# Antibody recognition of an acidic surface on a glyoxalase

The site examined on this Actinomycetes glyoxalase posed a problem of polarity. Aspartates and glutamates lay among prolines, alanines and other nonpolar residues, so an antibody Fv had to cover hydrophobic surface without leaving the neighbouring carboxylates deprived of water or hydrogen-bond partners. All structures and changes in binding described here were predicted, not measured.

Target sequence: MAIGELHDVVFDCPDPDALAEFYRQLVGGEILDSDGHWTTLATPRGRVSFQRVDDYSPPKWPGQEHPQQIHLDVKVANLDESEPLVLELGATRLDGAPNGFRVYADPAGHPFCLVTS

Starting Fv: VH: EVQLVQSGAEVKKPGESLKISCKGSGYIYPLFAIGWVRQMPGKGLEWMGMIKLYSDKIYYSEKFKVQVTISADKSISTAYLQWSSLKASDTAMYYCARIYVFVAVYFDYWGQGTLVTVSS VL: DIVMTQTPLSLSVTPGQPASISCRSSQSLLKSYGNAPLHWYLQKPGQSPQLLIYEVSNRFSGVPDRFSGSGSGTDFTLKISRVEAEDVGVYYCMQMSFESSTFGQGTKVEIK

Co-folded model of the target and the binder:
């Protein structure tokens, strides 16, 4: 018997509304509870929330100086068709992958992957 | 390519209303903010305010807070700057500019400007 | 409000000579991570402003490497290593937060 239920995955960022809109364009869903310090994106697969951090320090890729500790995998039908769309949203490509995933940074510096399976 | 195209020059009389526009293209409009900047004849640049398109929040310089209204229609990618009653001292060039908002905040692309002339 | 003060307000330069423009803020712009939110714009005669340098020292796309920025805290500098005729115009420093912004008064750069 679990002690509790997963409620949110929460990202730190300097502007919660801006990053929430990036992810709404990327994965869909509905923006909730926008109060200037916290914004929730309710997706079909769960809640992703965004917490304002003043004097924000983004993760640094690659390396361990300011590492990413967690990331999202975003399922897409086709990597080649999806890449120009995520780059247009403001993502930056970080790495190439031969076998069904590619690594990007969101506009606040958080790495995420596009995957096909 | 990112473009901001403003409405044309205006010649008005004191007491008239005015709404000028700034249409963005070549990018995903609701991911950014739009700022408005005034330049009086022969003078420097003055920040008037901005609208965050992703939240619809509007921020004004204290100087302009009661003098103008900033708004947007996201369905046509257009921001607006509006006066209810123009004064001769409103004669100026008005620029819109796109604001990058994620890790850092700065104007990256500018409209061509709208000259507003208010005279009797 | 943060006041941005530029010096000099006007600068007349022989082509090929260096130019230096100072910008001082009324409050520290120091951050614990990354460069200060201090930016430089050029308005050429009859044109809209254009971004030159963002976050103190980063050149925007297409800006020649003769432009460089430096500084921290309250004191910032834009340098042009060799002024060319196309560099004529008014240079502005600007600080910007997520809720507000202020420009310096501008520095007019002319060719002798």
């Amino acid at each position: 018997m679990a002690i509790g239920e997963l409620h949110d995955v929460v990202f730190d960022c300097p502007d919660p509304d801006a990053l929430a809109e990036f992810y709404r364009q990327l994965v869909g869903g509905e923006i909730l509870d926008s109060d200037g310090h916290w914004t929730t994106l309710a997706t079909p697969r769960g809640r992703v929330s965004f917490q304002r951090v003043d004097d924000y320090s983004p993760p640094k890729w690659p390396g361990q100086e300011h590492p990413q500790q967690i990331h999202l995998d975003v399922k897409v039908a086709n990597l080649d068709e999806s890449e120009p769309l995520v780059l247009e949203l403001g993502a930056t490509r970080l790495d190439g992958a031969p076998n069904g995933f590619r690594v990007y940074a969101d506009p606040a510096g958080h790495p995420f992957c596009l995957v096909t399976s | 390519e990112v473009q901001l195209v403003q409405s044309g020059a205006e010649v008005k009389k004191p007491g008239e209303s005015l709404k000028i526009s700034c249409k963005g293209s070549g990018y995903i409009y609701p991911l950014f903010a739009i700022g408005w900047v005034r330049q009086m004849p022969g003078k420097g640049l003055e920040w008037m305010g901005m609208i965050k398109l992703y939240s619809d929040k509007i921020y004004y310089s204290e100087k302009f807070k009661v003098q103008v209204t900033i708004s947007a229609d996201k369905s046509i990618s257009t921001a607006y700057l509006q006066w209810s009653s123009l004064k001769a001292s409103d004669t100026a060039m008005y620029y819109c500019a796109r604001i990058y908002v994620f890790v850092a905040v700065y104007f990256d692309y500018w409209g061509q400007g709208t000259l507003v002339t208010v005279s009797s | 409000d943060i006041v941005m003060t530029q010096t000099p307000l006007s600068l007349s330069v022989t082509p090929g000579q260096p130019a230096s423009i100072s910008c001082r803020s009324s409050q520290s712009l120091l951050k614990s991570y990354g460069n200060a939110p201090l930016h430089w714009y050029l308005q050429k005669p009859g044109q809209s402003p254009q971004l030159l340098i963002y976050e103190v020292s980063n050149r925007f796309s297409g800006v020649p490497d003769r432009f460089s920025g430096s500084g921290s805290g309250t004191d910032f500098t834009l340098k042009i290593s060799r002024v060319e005729a196309e560099d004529v115009g008014v240079y502005y420093c600007m600080q910007m937060s997520f809720e507000s912004s202020t420009f310096g008064q501008g520095t007019k750069v002319e060719i002798k």

Numbering ran sequentially along each chain rather than by an antibody scheme. Binder residues are marked VH or VL, and unmarked residues are the target's. Each candidate was made from and compared with the working design, the best ranked up to that point.

## 1. VH S55N

VH Ser55, in CDR-H2, rested against Asp17. With asparagine there, the candidate ranked better and became the working design. The amide kept that contact and added a hydrogen bond to Asp17, probably because its donor reached further than the serine hydroxyl.

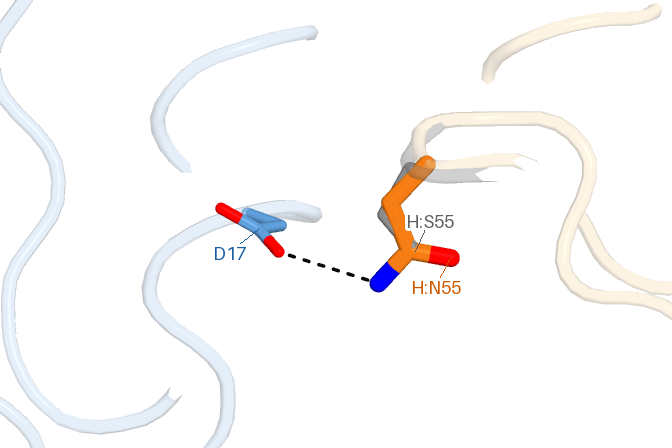
VH S55N beside Asp17, with the old side chain in gray, the new in orange and the target in blue. In every panel, a dashed line is a polar contact in that particular model; only those that persist from model to model count as bonds in the text.

## 2. VL F98M

In CDR-L3, VL Phe98 covered Pro14 and Asp15. Methionine left the ranking essentially unchanged and was not kept. It met the same residues, although VL Tyr33 slipped off Pro58, suggesting that a flexible nonpolar chain could stand in for the ring.

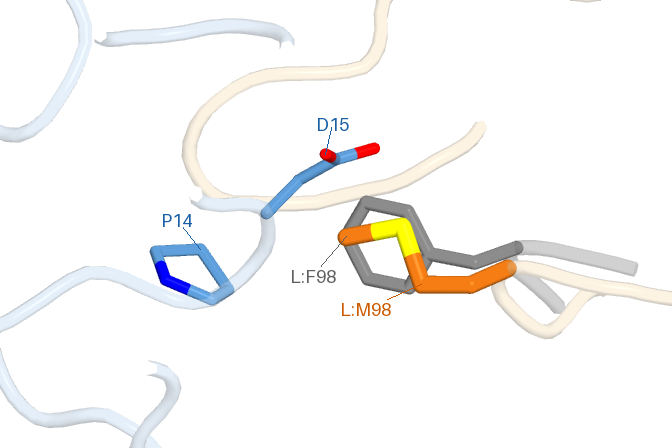
VL F98M with target Pro14 and Asp15.

## 3. VH Y54M + VL F98L

VH Tyr54, in CDR-H2, hydrogen-bonded to Asp15 and lay against Asp15, Asp17, Ala18 and Glu21, while VL Phe98 met Pro14 and Asp15. The pair ranked far worse, and no reliable binding orientation emerged. Losing the tyrosine's ring and hydroxyl was a plausible cause, though the leucine's share could not be separated.

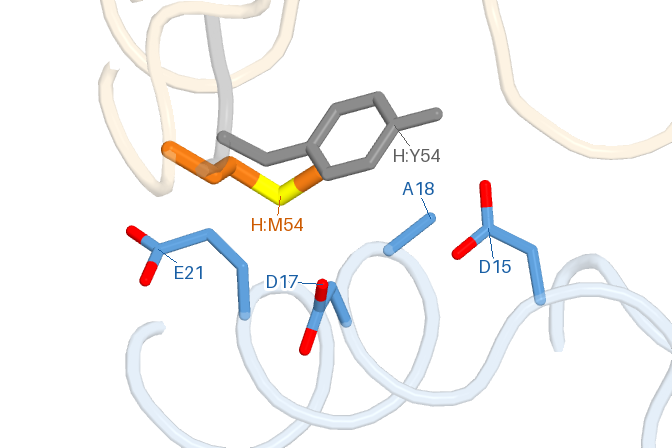
VH Y54M with target Asp15, Asp17, Ala18 and Glu21.

## 4. VH I28V + VH N55D

VH Ile28, in CDR-H1, touched Glu88 and Leu89, and VH Asn55 hydrogen-bonded to Asp17. This candidate ranked far worse and could not be placed on the target with confidence. Aspartate presumably set a negative charge beside Asp17 where a donor had been, but the shorter valine may also have contributed.

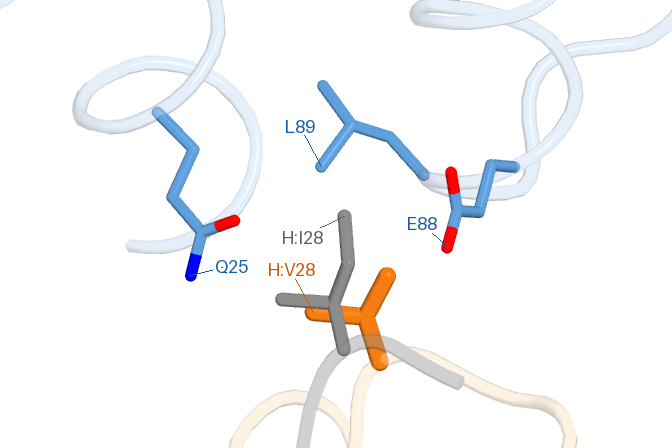
VH I28V with target Gln25, Glu88 and Leu89.

## 5. VH Y54W

Tryptophan replaced VH Tyr54, which bonded to Asp15 and spanned the helix from Asp17 to Glu21. The mutant ranked far worse, with no dependable model of the complex. Aromaticity alone appeared insufficient, perhaps because the indole was too bulky and lacked the hydroxyl.

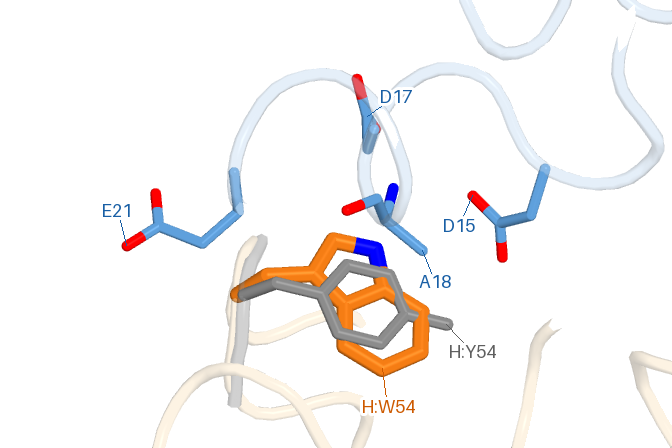
VH Y54W with target Asp15, Asp17, Ala18 and Glu21.

## 6. VH P30T + VL Y33N

VH Pro30, in CDR-H1, only grazed Glu21 and Gln25, whereas VL Tyr33, in CDR-L1, leaned on Ser57 and Pro58. Together the mutations ranked better, and both were carried forward.

VH Thr30 hydrogen-bonded to Gln25, and VL Asn33 to Ser57. In CDR-H3, VH Tyr100 gained a hydrogen bond to the Pro107 backbone, VH Phe102 reached Leu19, and VH Val103 met Pro58. Small polar side chains seemed to suit these polar partners, although neither mutation could be credited alone.

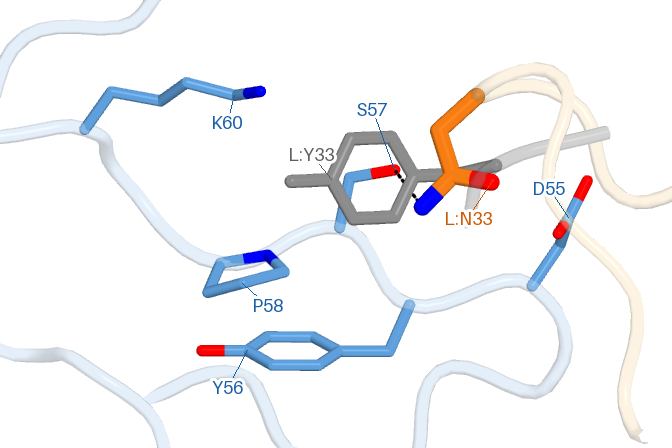
VL Y33N with the target loop around Ser57 and Pro58.

## 7. VH F102G + VL N33S

VH Phe102 pressed against Ala18, Leu19 and Pro107, and VL Asn33 hydrogen-bonded to Ser57. The candidate ranked far better and took over as the working design.

VH Gly102 merely brushed Pro14 and Pro107, while VL Ser33 touched Ser57 without the hydrogen bond. VH Thr30 switched its bond from Gln25 to Glu21, and VH Ile28 and VH Leu31 settled against Gln25. VH Ile28 also left Leu89, and VH Tyr100 gave up its bond to Pro107. Removing the ring may have let the VH loops seat more comfortably, but the serine's contribution was not isolated.

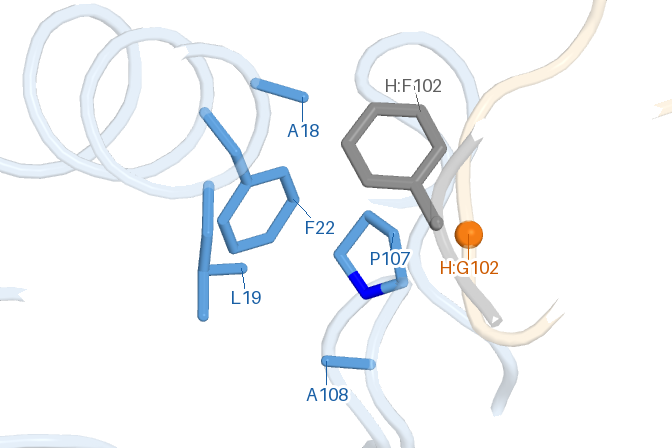
VH F102G with target Ala18, Leu19, Phe22, Pro107 and Ala108.

## 8. VH Y54H

VH Tyr54 still bonded to Asp15 and lay across it, Asp17, Ala18 and Glu21. Histidine ranked far worse. It preserved the hydrogen bond and the helix contacts but no longer packed against Asp15, implying that the bond did not suffice without tyrosine's size and shape.

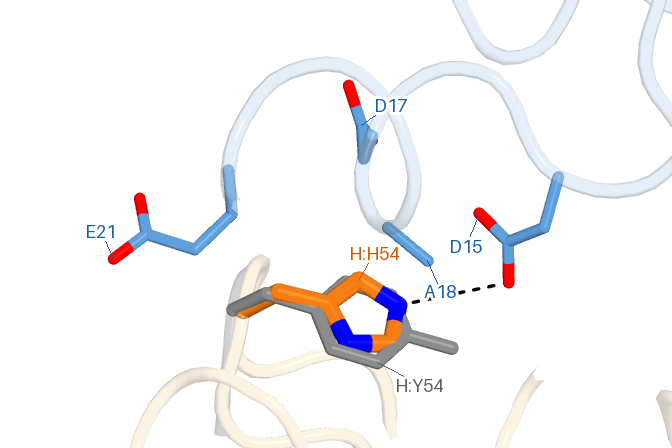
VH Y54H with target Asp15, Asp17, Ala18 and Glu21.

## 9. VH T30E + VL K31I

VH Thr30 hydrogen-bonded to Glu21, and VL Lys31, in CDR-L1, lay just within reach of Asp55. Changing both gave a far worse ranking. The Fv adopted a different orientation, with neither new residue in lasting contact. Adding a carboxylate and removing a positive charge probably both worked against this acidic surface.

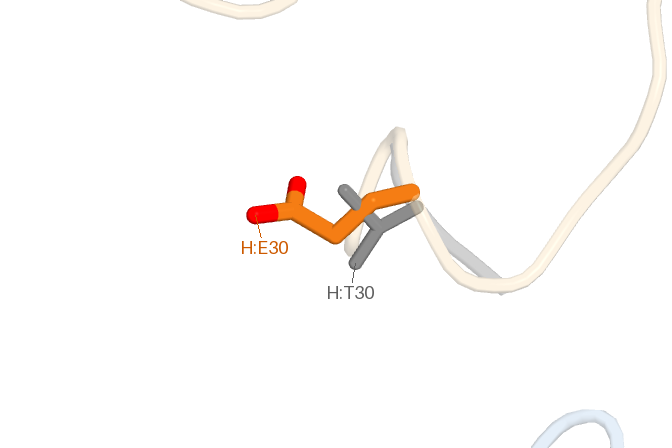
VH T30E, with the old binder laid onto the new pose and no target residue near enough to draw.

## 10. VH Y100T + VL M96Q

VH Tyr100 hydrogen-bonded to the Gly90 backbone, while VL Met96, in CDR-L3, had no persistent target contact. The candidate ranked worse. Neither replacement engaged the target steadily. Although VL Phe98 gained Arg52, VH Ile28 lost Gln25 and VH Leu31 lost Phe22 and Gln25. Threonine was probably too short to reach Gly90, though an indirect effect of the glutamine remained possible.

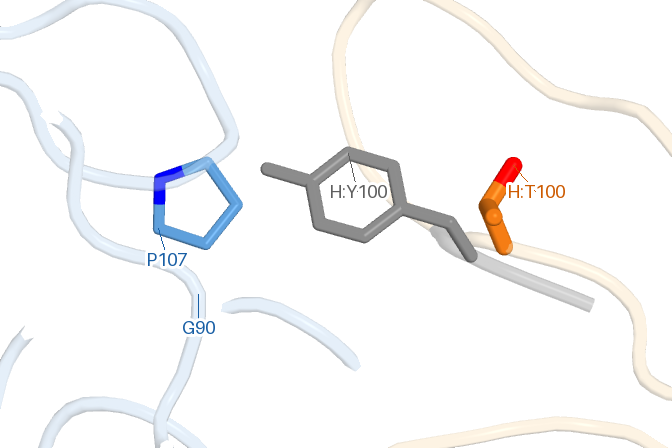
VH Y100T with target Gly90 and Pro107.

## 11. VH G26A

VH Gly26, in CDR-H1, made only glancing contact with Glu88. Alanine ranked about the same and was not retained. Its contact was equally faint, as might be expected at the rim of an interface.

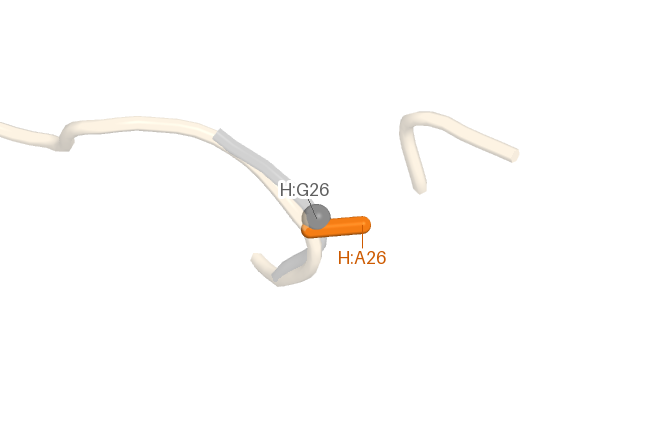
VH G26A, with no target residue near enough to draw.

## 12. VH Y27F

The adjacent VH Tyr27 also skimmed Glu88. Phenylalanine ranked roughly level, leaving the working design unchanged. The marginal contact persisted, and although VH Val101 lost touch with Asp15, the hydroxyl appeared dispensable.

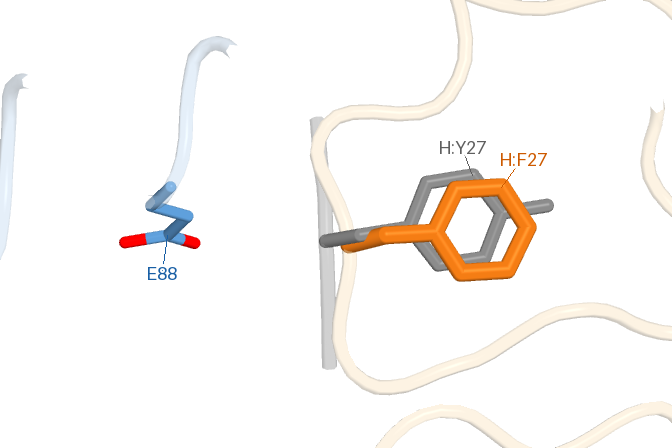
VH Y27F with target Glu88.

## 13. VH G102Y + VH V103A

VH Gly102 scarcely met Pro14 and Pro107, whereas VH Val103 sat against Pro58 and Ala108 and shared a backbone hydrogen bond with Pro107. This combination ranked far worse.

VH Tyr102 took up the former phenylalanine's contacts with Ala18, Leu19 and Pro107, while VH Ala103 made only faint contact. VH Ile28 moved from Gln25 back to Glu88 and Leu89, and VH Tyr100 lost its bond to Gly90. The reversal supported the idea that a ring here hindered seating, although trimming the valine could also have been costly.

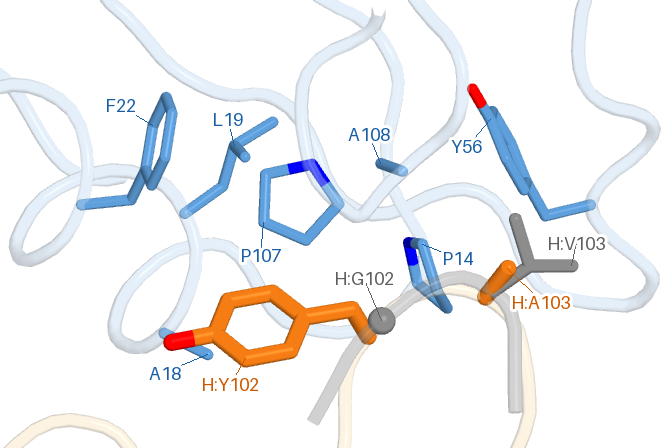
VH G102Y + VH V103A with target residues including Ala18, Leu19, Pro107 and Ala108.

## 14. VH Y100D

Aspartate replaced VH Tyr100, the partner of the Gly90 backbone. The result ranked far worse, and its placement was uncertain. A short carboxylate could not donate to a backbone carbonyl and was probably repelled by the acidic site.

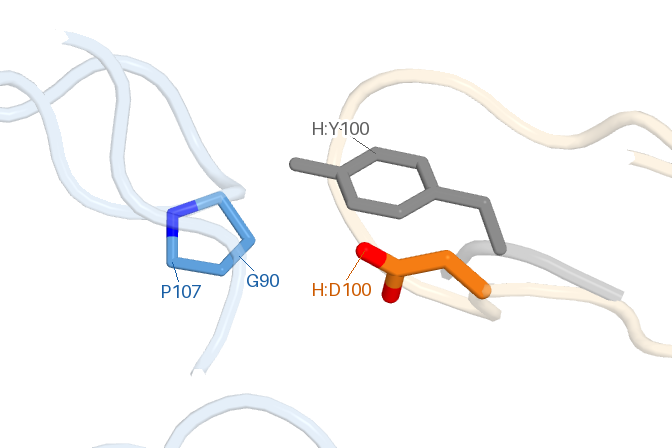
VH Y100D laid onto the earlier design's pose, with target Gly90 and Pro107.

## 15. VH L31Q + VH Y100W

VH Leu31, in CDR-H1, nestled among Glu21, Phe22, Gln25 and Leu89, while VH Tyr100 bonded to Gly90. Mutating both produced a candidate that ranked far worse and yielded no trustworthy complex. Glutamine may have been too polar beside Phe22 and Leu89, or tryptophan unable to reproduce the tyrosine's bond, or both.

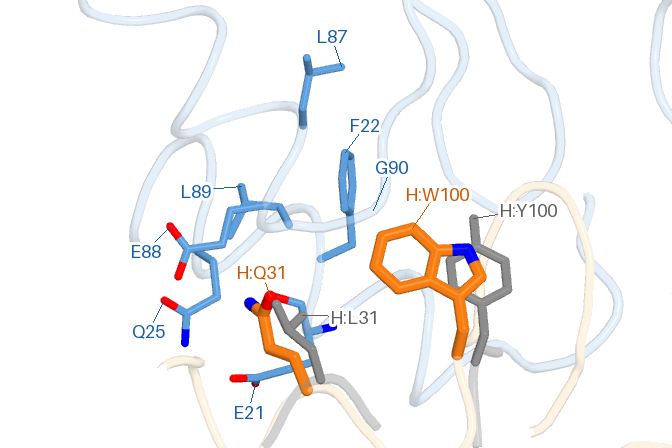
VH L31Q + VH Y100W laid onto the earlier design's pose, with target residues including Phe22, Gln25, Leu89 and Gly90.

## 16. VH V101L

VH Val101, in CDR-H3, fitted against Asp15 and Ala18. Leucine ranked worse. Despite its greater size it only grazed Asp15 and Pro107, and the neighbouring VH Tyr100 lost its bond to Gly90, suggesting that the longer side chain displaced the loop.

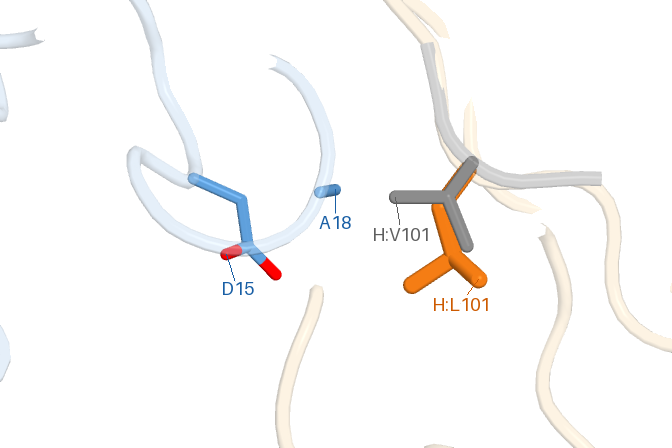
VH V101L with target Asp15 and Ala18.

## 17. VH Y54N

Asparagine took the place of VH Tyr54, which engaged Asp15, Asp17, Ala18 and Glu21. It ranked far worse. The new side chain touched only Asp17, and VL Phe98 came away from Pro14 and Asp15. The amide was apparently too small to span the patch.

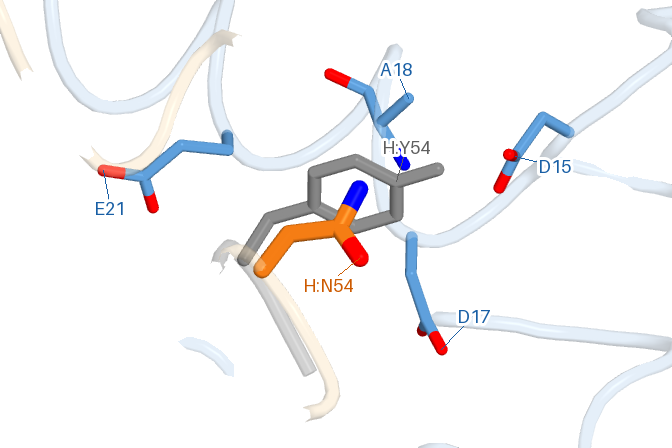
VH Y54N with target Asp15, Asp17, Ala18 and Glu21.

## The resulting design and the preferences of the site

Candidate 7 was the best overall and ranked far better than the starting Fv, from which it differed by VH P30T + VH S55N + VH F102G + VL Y33S.

Final sequence: VH: EVQLVQSGAEVKKPGESLKISCKGSGYIYTLFAIGWVRQMPGKGLEWMGMIKLYNDKIYYSEKFKVQVTISADKSISTAYLQWSSLKASDTAMYYCARIYVGVAVYFDYWGQGTLVTVSS VL: DIVMTQTPLSLSVTPGQPASISCRSSQSLLKSSGNAPLHWYLQKPGQSPQLLIYEVSNRFSGVPDRFSGSGSGTDFTLKISRVEAEDVGVYYCMQMSFESSTFGQGTKVEIK

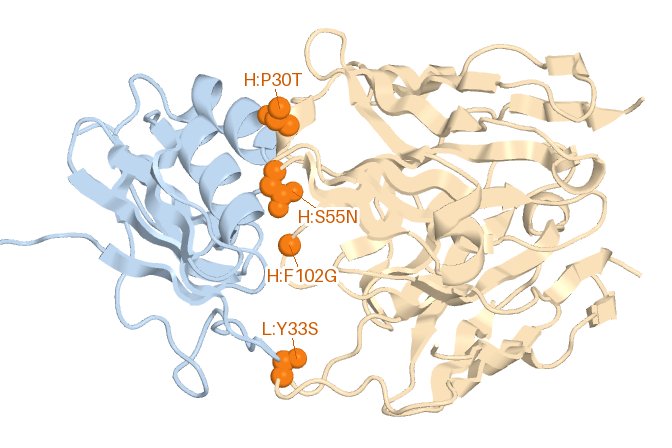
The final complex, with the target in pale blue, the binder in pale orange and side chains differing from the start as orange spheres.

The predictions favored hydrogen-bond donors facing the target's acids: VH Tyr54 at Asp15, VH Asn55 at Asp17 and VH Thr30 at Glu21, with VH Lys52 forming a salt bridge to Asp15. VH Tyr100 bonded to the Gly90 backbone and VL Ser32 to Asp55. Every candidate that replaced VH Tyr54 or VH Tyr100 fell in rank.

Nonpolar contact came from VH Leu31, the compact VH Val101 and VH Val103, and VL Phe98, where methionine served about equally well. The small VH Gly102 and VL Ser33 were favored as a pair, while conservative changes at VH positions 26 and 27 mattered little. For predicted affinity, the changes to avoid were added negative charge, extra bulk at VH positions 101 and 102, and loss of either hydrogen-bonding tyrosine, although several of these lessons rested on paired mutations.